How can a small protein hold on to the exposed edge of a beta sheet? Backbone groups there need hydrogen-bond partners, while the greasy and charged side chains around them each need suitable neighbours. That was the problem posed by Sm protein F from Metakinetoplastina, the target of a 90-residue minibinder. All structures and binding changes here came from computer prediction, not laboratory measurement.

The target sequence was: MDANVPAAFLASLVGNTVHVKSKWGPVYVGTLVSCDPYMNLQLRDAVEKAKQETELGDMLLRNNNVLYIREVPKE

The starting binder was: PSRAEKVYNRIMELMRLVVKLYGGEELSPDQLAPRIEDKNGKKLKVVFNIPAIEAVDNDPNMSEEEKLELLEDVLEVTEAAVEYYKKQNQ

Modelled complex:
Amino acid sequence: MDANVPAAFLASLVGNTVHVKSKWGPVYVGTLVSCDPYMNLQLRDAVEKAKQETELGDMLLRNNNVLYIREVPKE
Amino acid sequence: PSRAEKVYNRIMELMRLVVKLYGGEELSPDQLAPRIEDKNGKKLKVVFNIPAIEAVDNDPNMSEEEKLELLEDVLEVTEAAVEYYKKQNQ
Repeated sequence: MDANVPAAFLASLVGNTVHVKSKWGPVYVGTLVSCDPYMNLQLRDAVEKAKQETELGDMLLRNNNVLYIREVPKE
Repeated sequence: PSRAEKVYNRIMELMRLVVKLYGGEELSPDQLAPRIEDKNGKKLKVVFNIPAIEAVDNDPNMSEEEKLELLEDVLEVTEAAVEYYKKQNQ
């Protein structure tokens, strides 16, 4: 277990809709399918939120490109 | 310090405040998974990648404007966390 990231907290987000702020600028909104303690993330049904919204489907975000991840409230 | 570095320093200042309000002086900011509040009052989890945020501040290939856009977004979320914990102390 990595002492620098609360692994249980990250794992608790799996299955939920999340916002991920990337180092590239956009926010990615999607369902968190998997994560690891280093914050490497797999999303499904991902939408890129930038100047326009772009549907991306399945994507992998490497930890070095993730600035933060936050929970999105369910309906 | 540059404008982006000033924003980064403010982020870290506020992160240390969150630690003080919630976790005490023995924790570091990267050991917290703070909460923020949405417009409906729901408590939402957030996890910051502090090393990645620091790397933005230190990136020699990123323009000042690019750094500011990223760091100001992080600052806004950090401010929301501070406000959440201030409300807990009412």

In the starting model, the binder's second strand paired with the target's backbone at L67, I69 and E71, while its second and third helices covered target L67 and Y68. Each trial was compared with the template, meaning the best design up to that point.

The first trial combined two replacements in the binder, N to I at position 49 and V to L at position 74, and was expected to hurt binding severely. On the second strand, N49 had hydrogen-bonded to the backbone of target N63 and V66. On the third helix, V74 had rested against target L67 and Y68. The variant could not be placed reliably. Isoleucine cannot make side-chain hydrogen bonds and leucine needs more room than valine, so either could have been responsible.

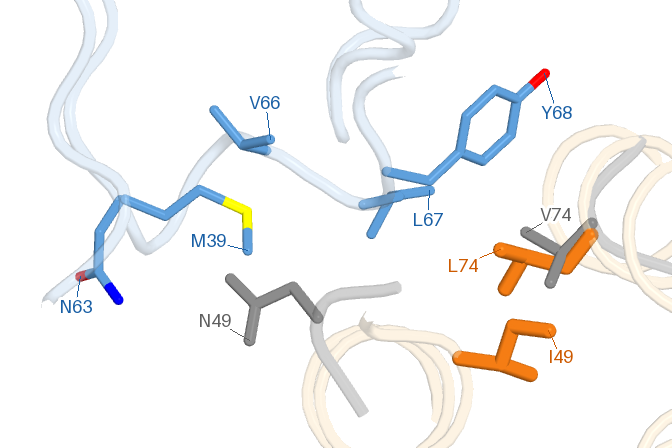
N to I at 49 and V to L at 74 are laid onto the earlier pose, with old side chains gray, new ones orange, and target M39, N63, V66, L67 and Y68 blue. Dashes in these pictures mark polar contacts in a single prediction; the discussion ignores those that don't recur across predictions.

Changing V to W at position 74 alone was also expected to hurt badly. No dependable complex emerged, but valine's seat against target L67 and Y68 probably had too little room for a double ring.

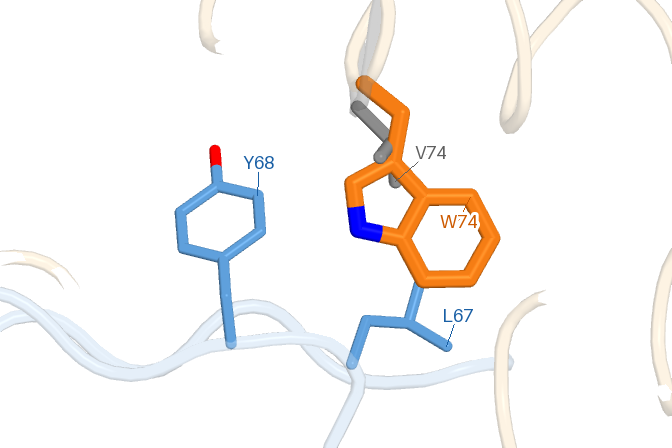
V to W at 74 is shown beside target L67 and Y68.

Next came F to G at position 48, expected to hurt greatly. This second-strand phenylalanine had leaned on target Y68, and without it the binder's placement was uncertain. Glycine removes the ring and makes a strand more flexible, and both effects may have mattered.

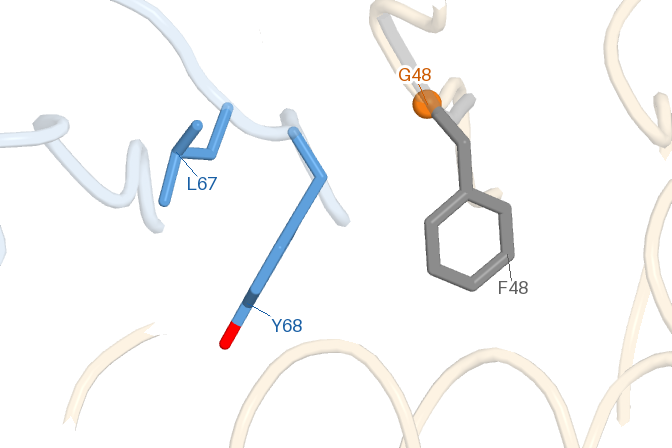
F to G at 48 appears with target L67 and Y68.

With D to M at position 73, binding was again expected to suffer heavily. From the third helix, aspartate had formed a salt bridge with target K21 and a hydrogen bond with target Y68. Methionine could replace neither, a plausible explanation, although there was no trustworthy pose to inspect.

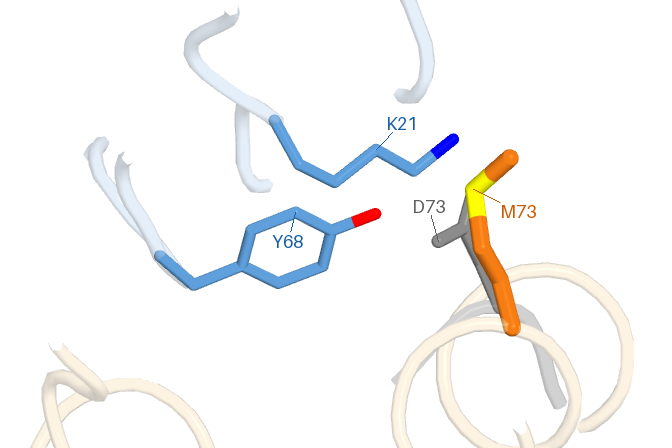
D to M at 73 is drawn with target K21 and Y68.

The replacement of Q to W at position 31 was expected to help greatly. On the first strand, glutamine had made no steady contact with the target, whereas tryptophan lay against target P6. Aromatic rings often stack well on proline, and this may have extended the interface. The variant became the template.

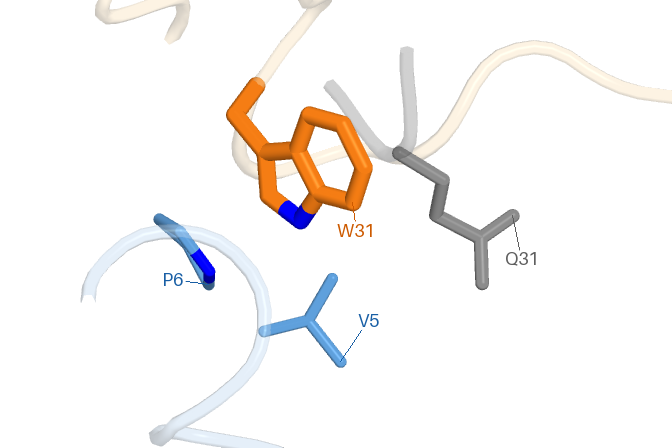
Q to W at 31 is shown near target V5 and P6, with the old binder laid onto the new pose.

On that template, D to H at position 73 was expected to hurt. Histidine still touched target K21, but the salt bridge and the contacts with target Y68 were gone. Together with the methionine result, this suggested that the site favored a negative charge over mere bulk.

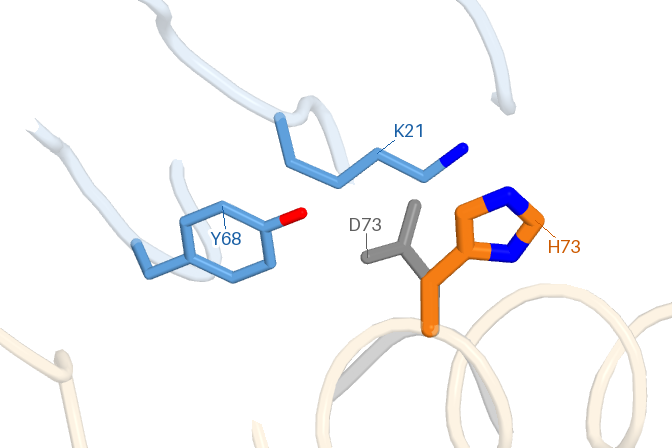
D to H at 73 appears beside target K21 and Y68.

A trial of N to L at position 49 was likewise expected to hurt. Leucine kept the backbone pairing with target L67 and sat against target N63 and V66, but no longer hydrogen-bonded to their backbone. Since the two side chains are similar in size, the missing amide was the likely cause. Covering a backbone polar group without giving it a partner is generally costly.

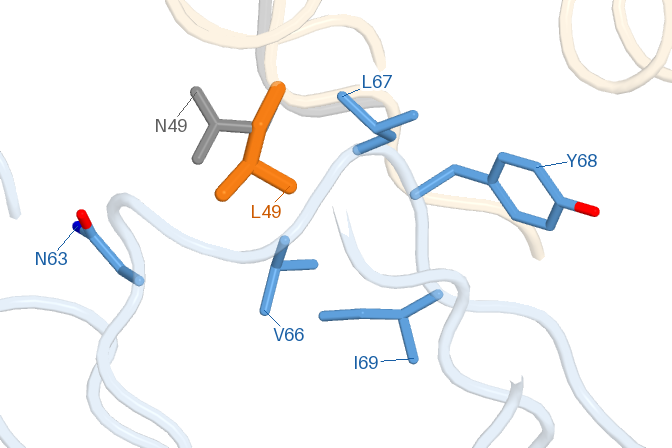
N to L at 49 is drawn among target N63, V66, L67, Y68 and I69.

Two replacements together, V to S at position 56 and M to R at position 62, were expected to hurt binding. On the second helix, V56 had nestled against target L67, which serine only grazed. The arginine, in a loop, gained a hydrogen bond to the backbone of target K23, while binder K45 lost its packing against target E71. Thinner nonpolar cover may have outweighed the new bond, but the replacements were not tested separately.

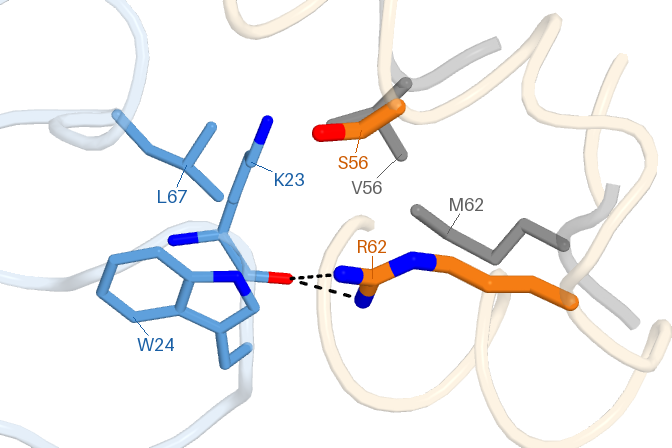
V to S at 56 and M to R at 62 are shown with target K23, W24 and L67.

Little change was expected from A to L at position 55. Neither side chain at this second-helix position made steady contact with the target, so the extra bulk apparently had nothing to grip. The template kept alanine.

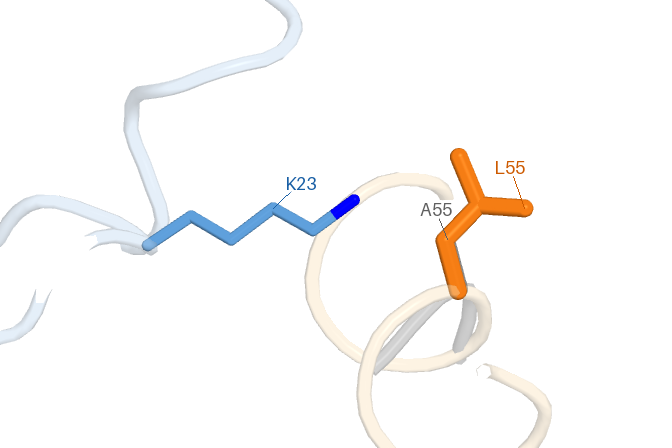
A to L at 55 appears with target K23.

Going from A to G at position 33 was expected to hurt. This first-strand alanine had touched target F9, and glycine lost that contact, although binder V46 gained one with target Y68. Losing the methyl group, loosening the strand, or both could explain the result.

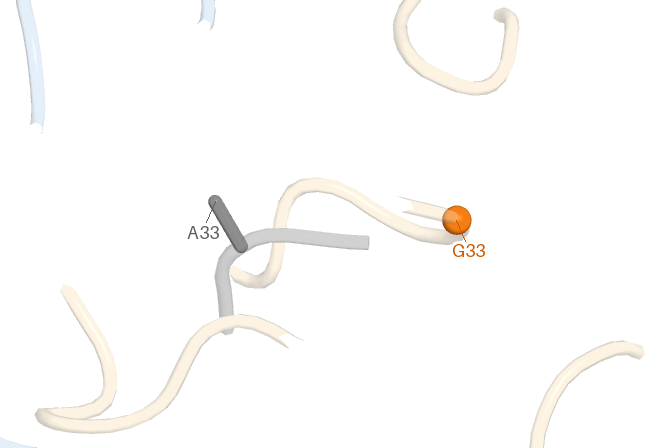
A to G at 33 is shown with the old binder laid onto the new pose and no target residue near enough to draw.

The next replacement, V to W at position 46, was expected to hurt severely. Valine had sat on the second strand against target R70, and the variant had no reliable placement. A compact, branched side chain suits a strand, and tryptophan may have been too large to let the two backbones meet.

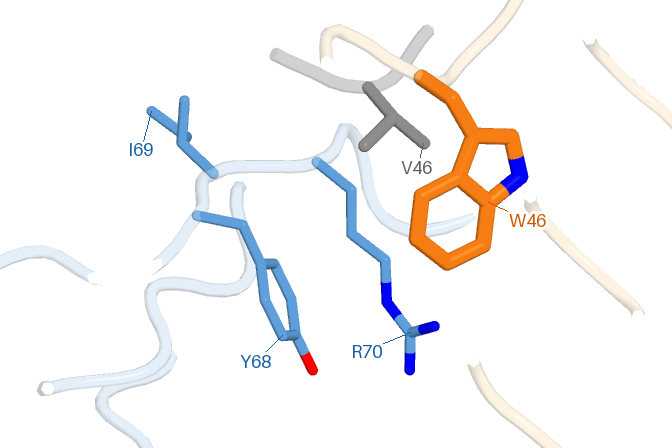
V to W at 46 is drawn beside target Y68, I69 and R70.

Changing P to A at position 34 was expected to help. Proline had made no steady target contact, and alanine only brushed target F9, while binder V46 picked up target Y68. Those contacts explained little, since the same V46 contact had accompanied the loss with G33. Proline lacks a backbone NH and fits poorly within strands, so its removal perhaps steadied the first strand. A34 joined W31 in the template.

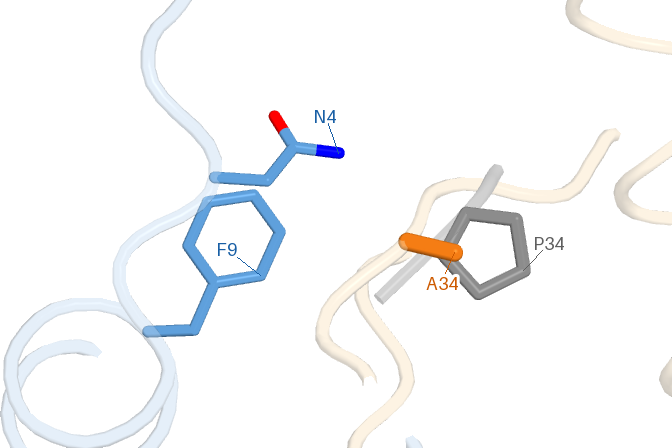
P to A at 34 appears near target N4 and F9.

For Y to Q at position 22, binding was expected to stay about the same. Neither residue, on the first helix, engaged the target steadily in these models, and tyrosine was retained.

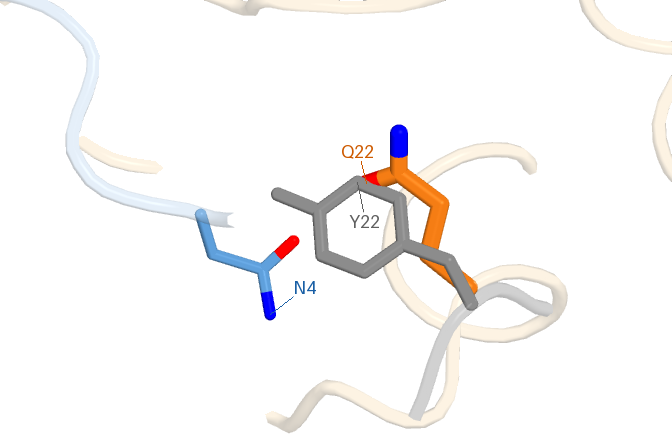
Y to Q at 22 is shown with target N4.

The replacement of F to W at position 48 was expected to be neutral too. Tryptophan met target Y68 as phenylalanine had. Set beside the glycine result, this suggested that a ring was useful here but a larger one added nothing. The template kept F48.

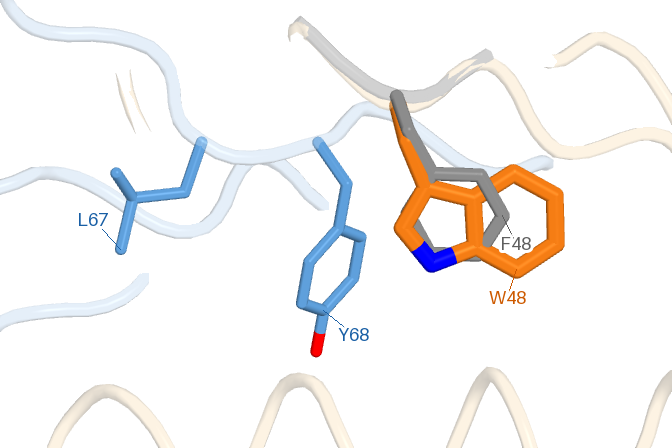
F to W at 48 is drawn with target L67 and Y68.

A trial of A to D at position 52 was expected to hurt badly. From the second helix, alanine had lightly skimmed target N63, N64, V66 and L67, whereas aspartate pressed against target N64. A charge in such close quarters probably had to shed water with no salt bridge in return.

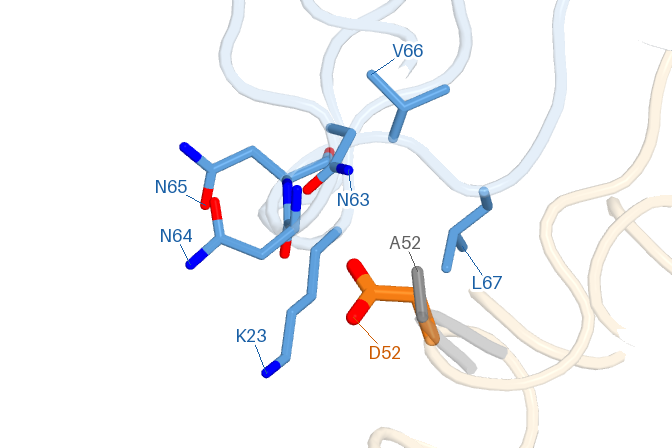
A to D at 52 appears among target K23, N63, N64, N65, V66 and L67.

Pairing W to Q at position 31 with R to Y at position 35 was expected to help. By then, W31 lay against target P6, P37, Y38 and M39. The restored glutamine kept contact with P6 and M39 and hydrogen-bonded to the backbone of P37. Farther along the first strand, tyrosine settled against target F9, which arginine had scarcely reached. Elsewhere, binder D38 met target P73, binder M62 met target K23, and binder D59 formed a salt bridge with that lysine.

The aromatic pairing was an appealing explanation, but neither replacement could be credited alone. Glutamine now made contacts it had lacked at the start, so the earlier advantage of tryptophan may have depended on the surrounding strand. Both replacements entered the template.

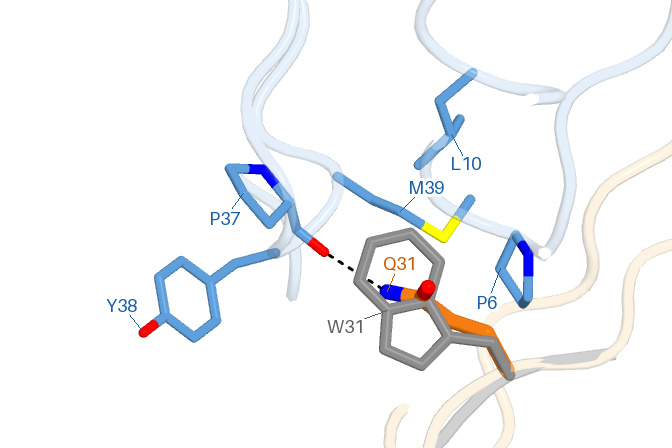
W to Q at 31 is shown with target P6, L10, P37, Y38 and M39.

Together, K to L at position 45 and I to G at position 53 were expected to hurt. On the second strand, leucine preserved lysine's contacts with target F9, L13 and E71 but lost the hydrogen bond to target S12. On the second helix, glycine hardly reached target L67, which isoleucine had covered. Binder A52 gained contact with L67, but binder A33 lost target N4 and binder V47 lost target F9. Either replacement could have carried the cost.

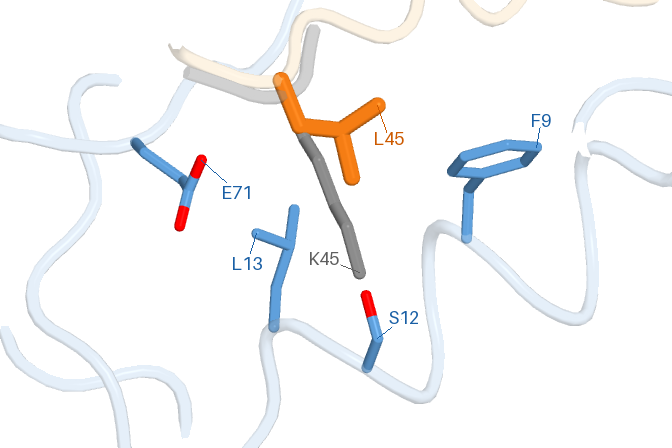
K to L at 45 is drawn beside target F9, S12, L13 and E71.

Changing A to Q at position 33 was expected to make little difference. Glutamine stayed against target P6 and F9, trading alanine's contacts with target N4 for a hydrogen bond to the backbone of P6. Binder V47 and N49 gained packing against target I69 and L67, respectively, while binder Q31 lost target P6 and binder Y85 lost its hydrogen bond to target N4. Gains and losses seemingly cancelled, and alanine stayed.

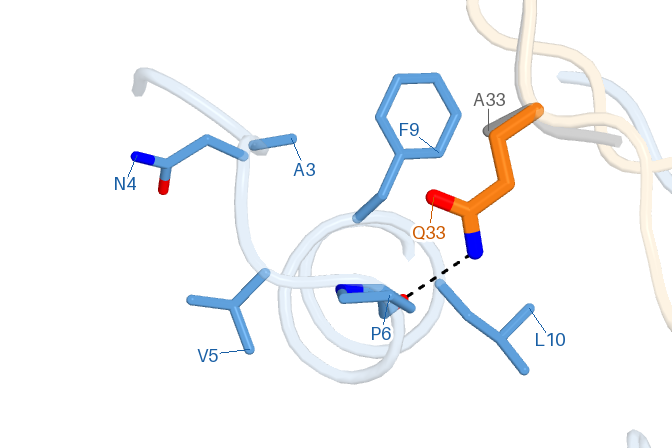
A to Q at 33 appears with target A3, N4, V5, P6, F9 and L10.

The best design overall was: PSRAEKVYNRIMELMRLVVKLYGGEELSPDQLAAYIEDKNGKKLKVVFNIPAIEAVDNDPNMSEEEKLELLEDVLEVTEAAVEYYKKQNQ

It differed from the start only by P to A at position 34 and R to Y at position 35, since position 31 had returned to glutamine. Its interface was modelled with confidence, and its predicted binding was far better than that of the starting design.

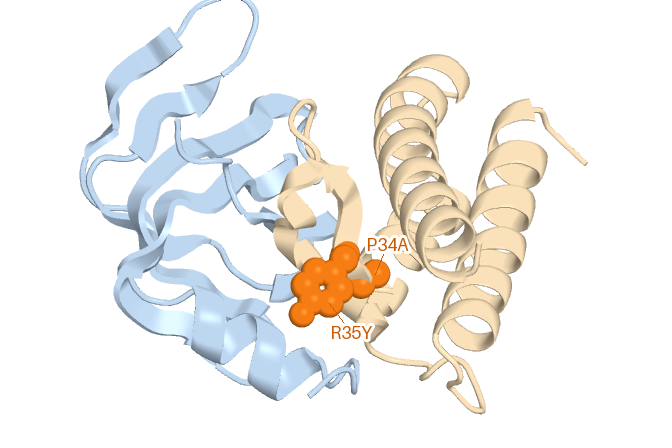
The whole final complex is shown with the target pale blue, the binder pale orange, and side chains that differ from the start as orange spheres.

What, then, did this target want from a binder? The predictions favored a strand paired with target L67, I69 and E71, carrying a compact valine at binder position 46, an aromatic ring at 48, and an asparagine at 49 to satisfy the target's backbone. On the helices, they favored aspartate at 73, facing target K21 and Y68, and a modest nonpolar side chain at 74. Keeping binder K45, I53 and V56 was also favored, though that evidence came only from paired replacements.

Along the binder's first strand, the predictions favored reaching the patch around target P6 and F9. That meant alanine or glutamine at 33, alanine over proline at 34, and either tryptophan at 31 or, better, glutamine there together with tyrosine at 35. They argued against glycine at 33 or 48, tryptophan at 46 or 74, aspartate at 52, and giving up the polar bonds at 49 or 73.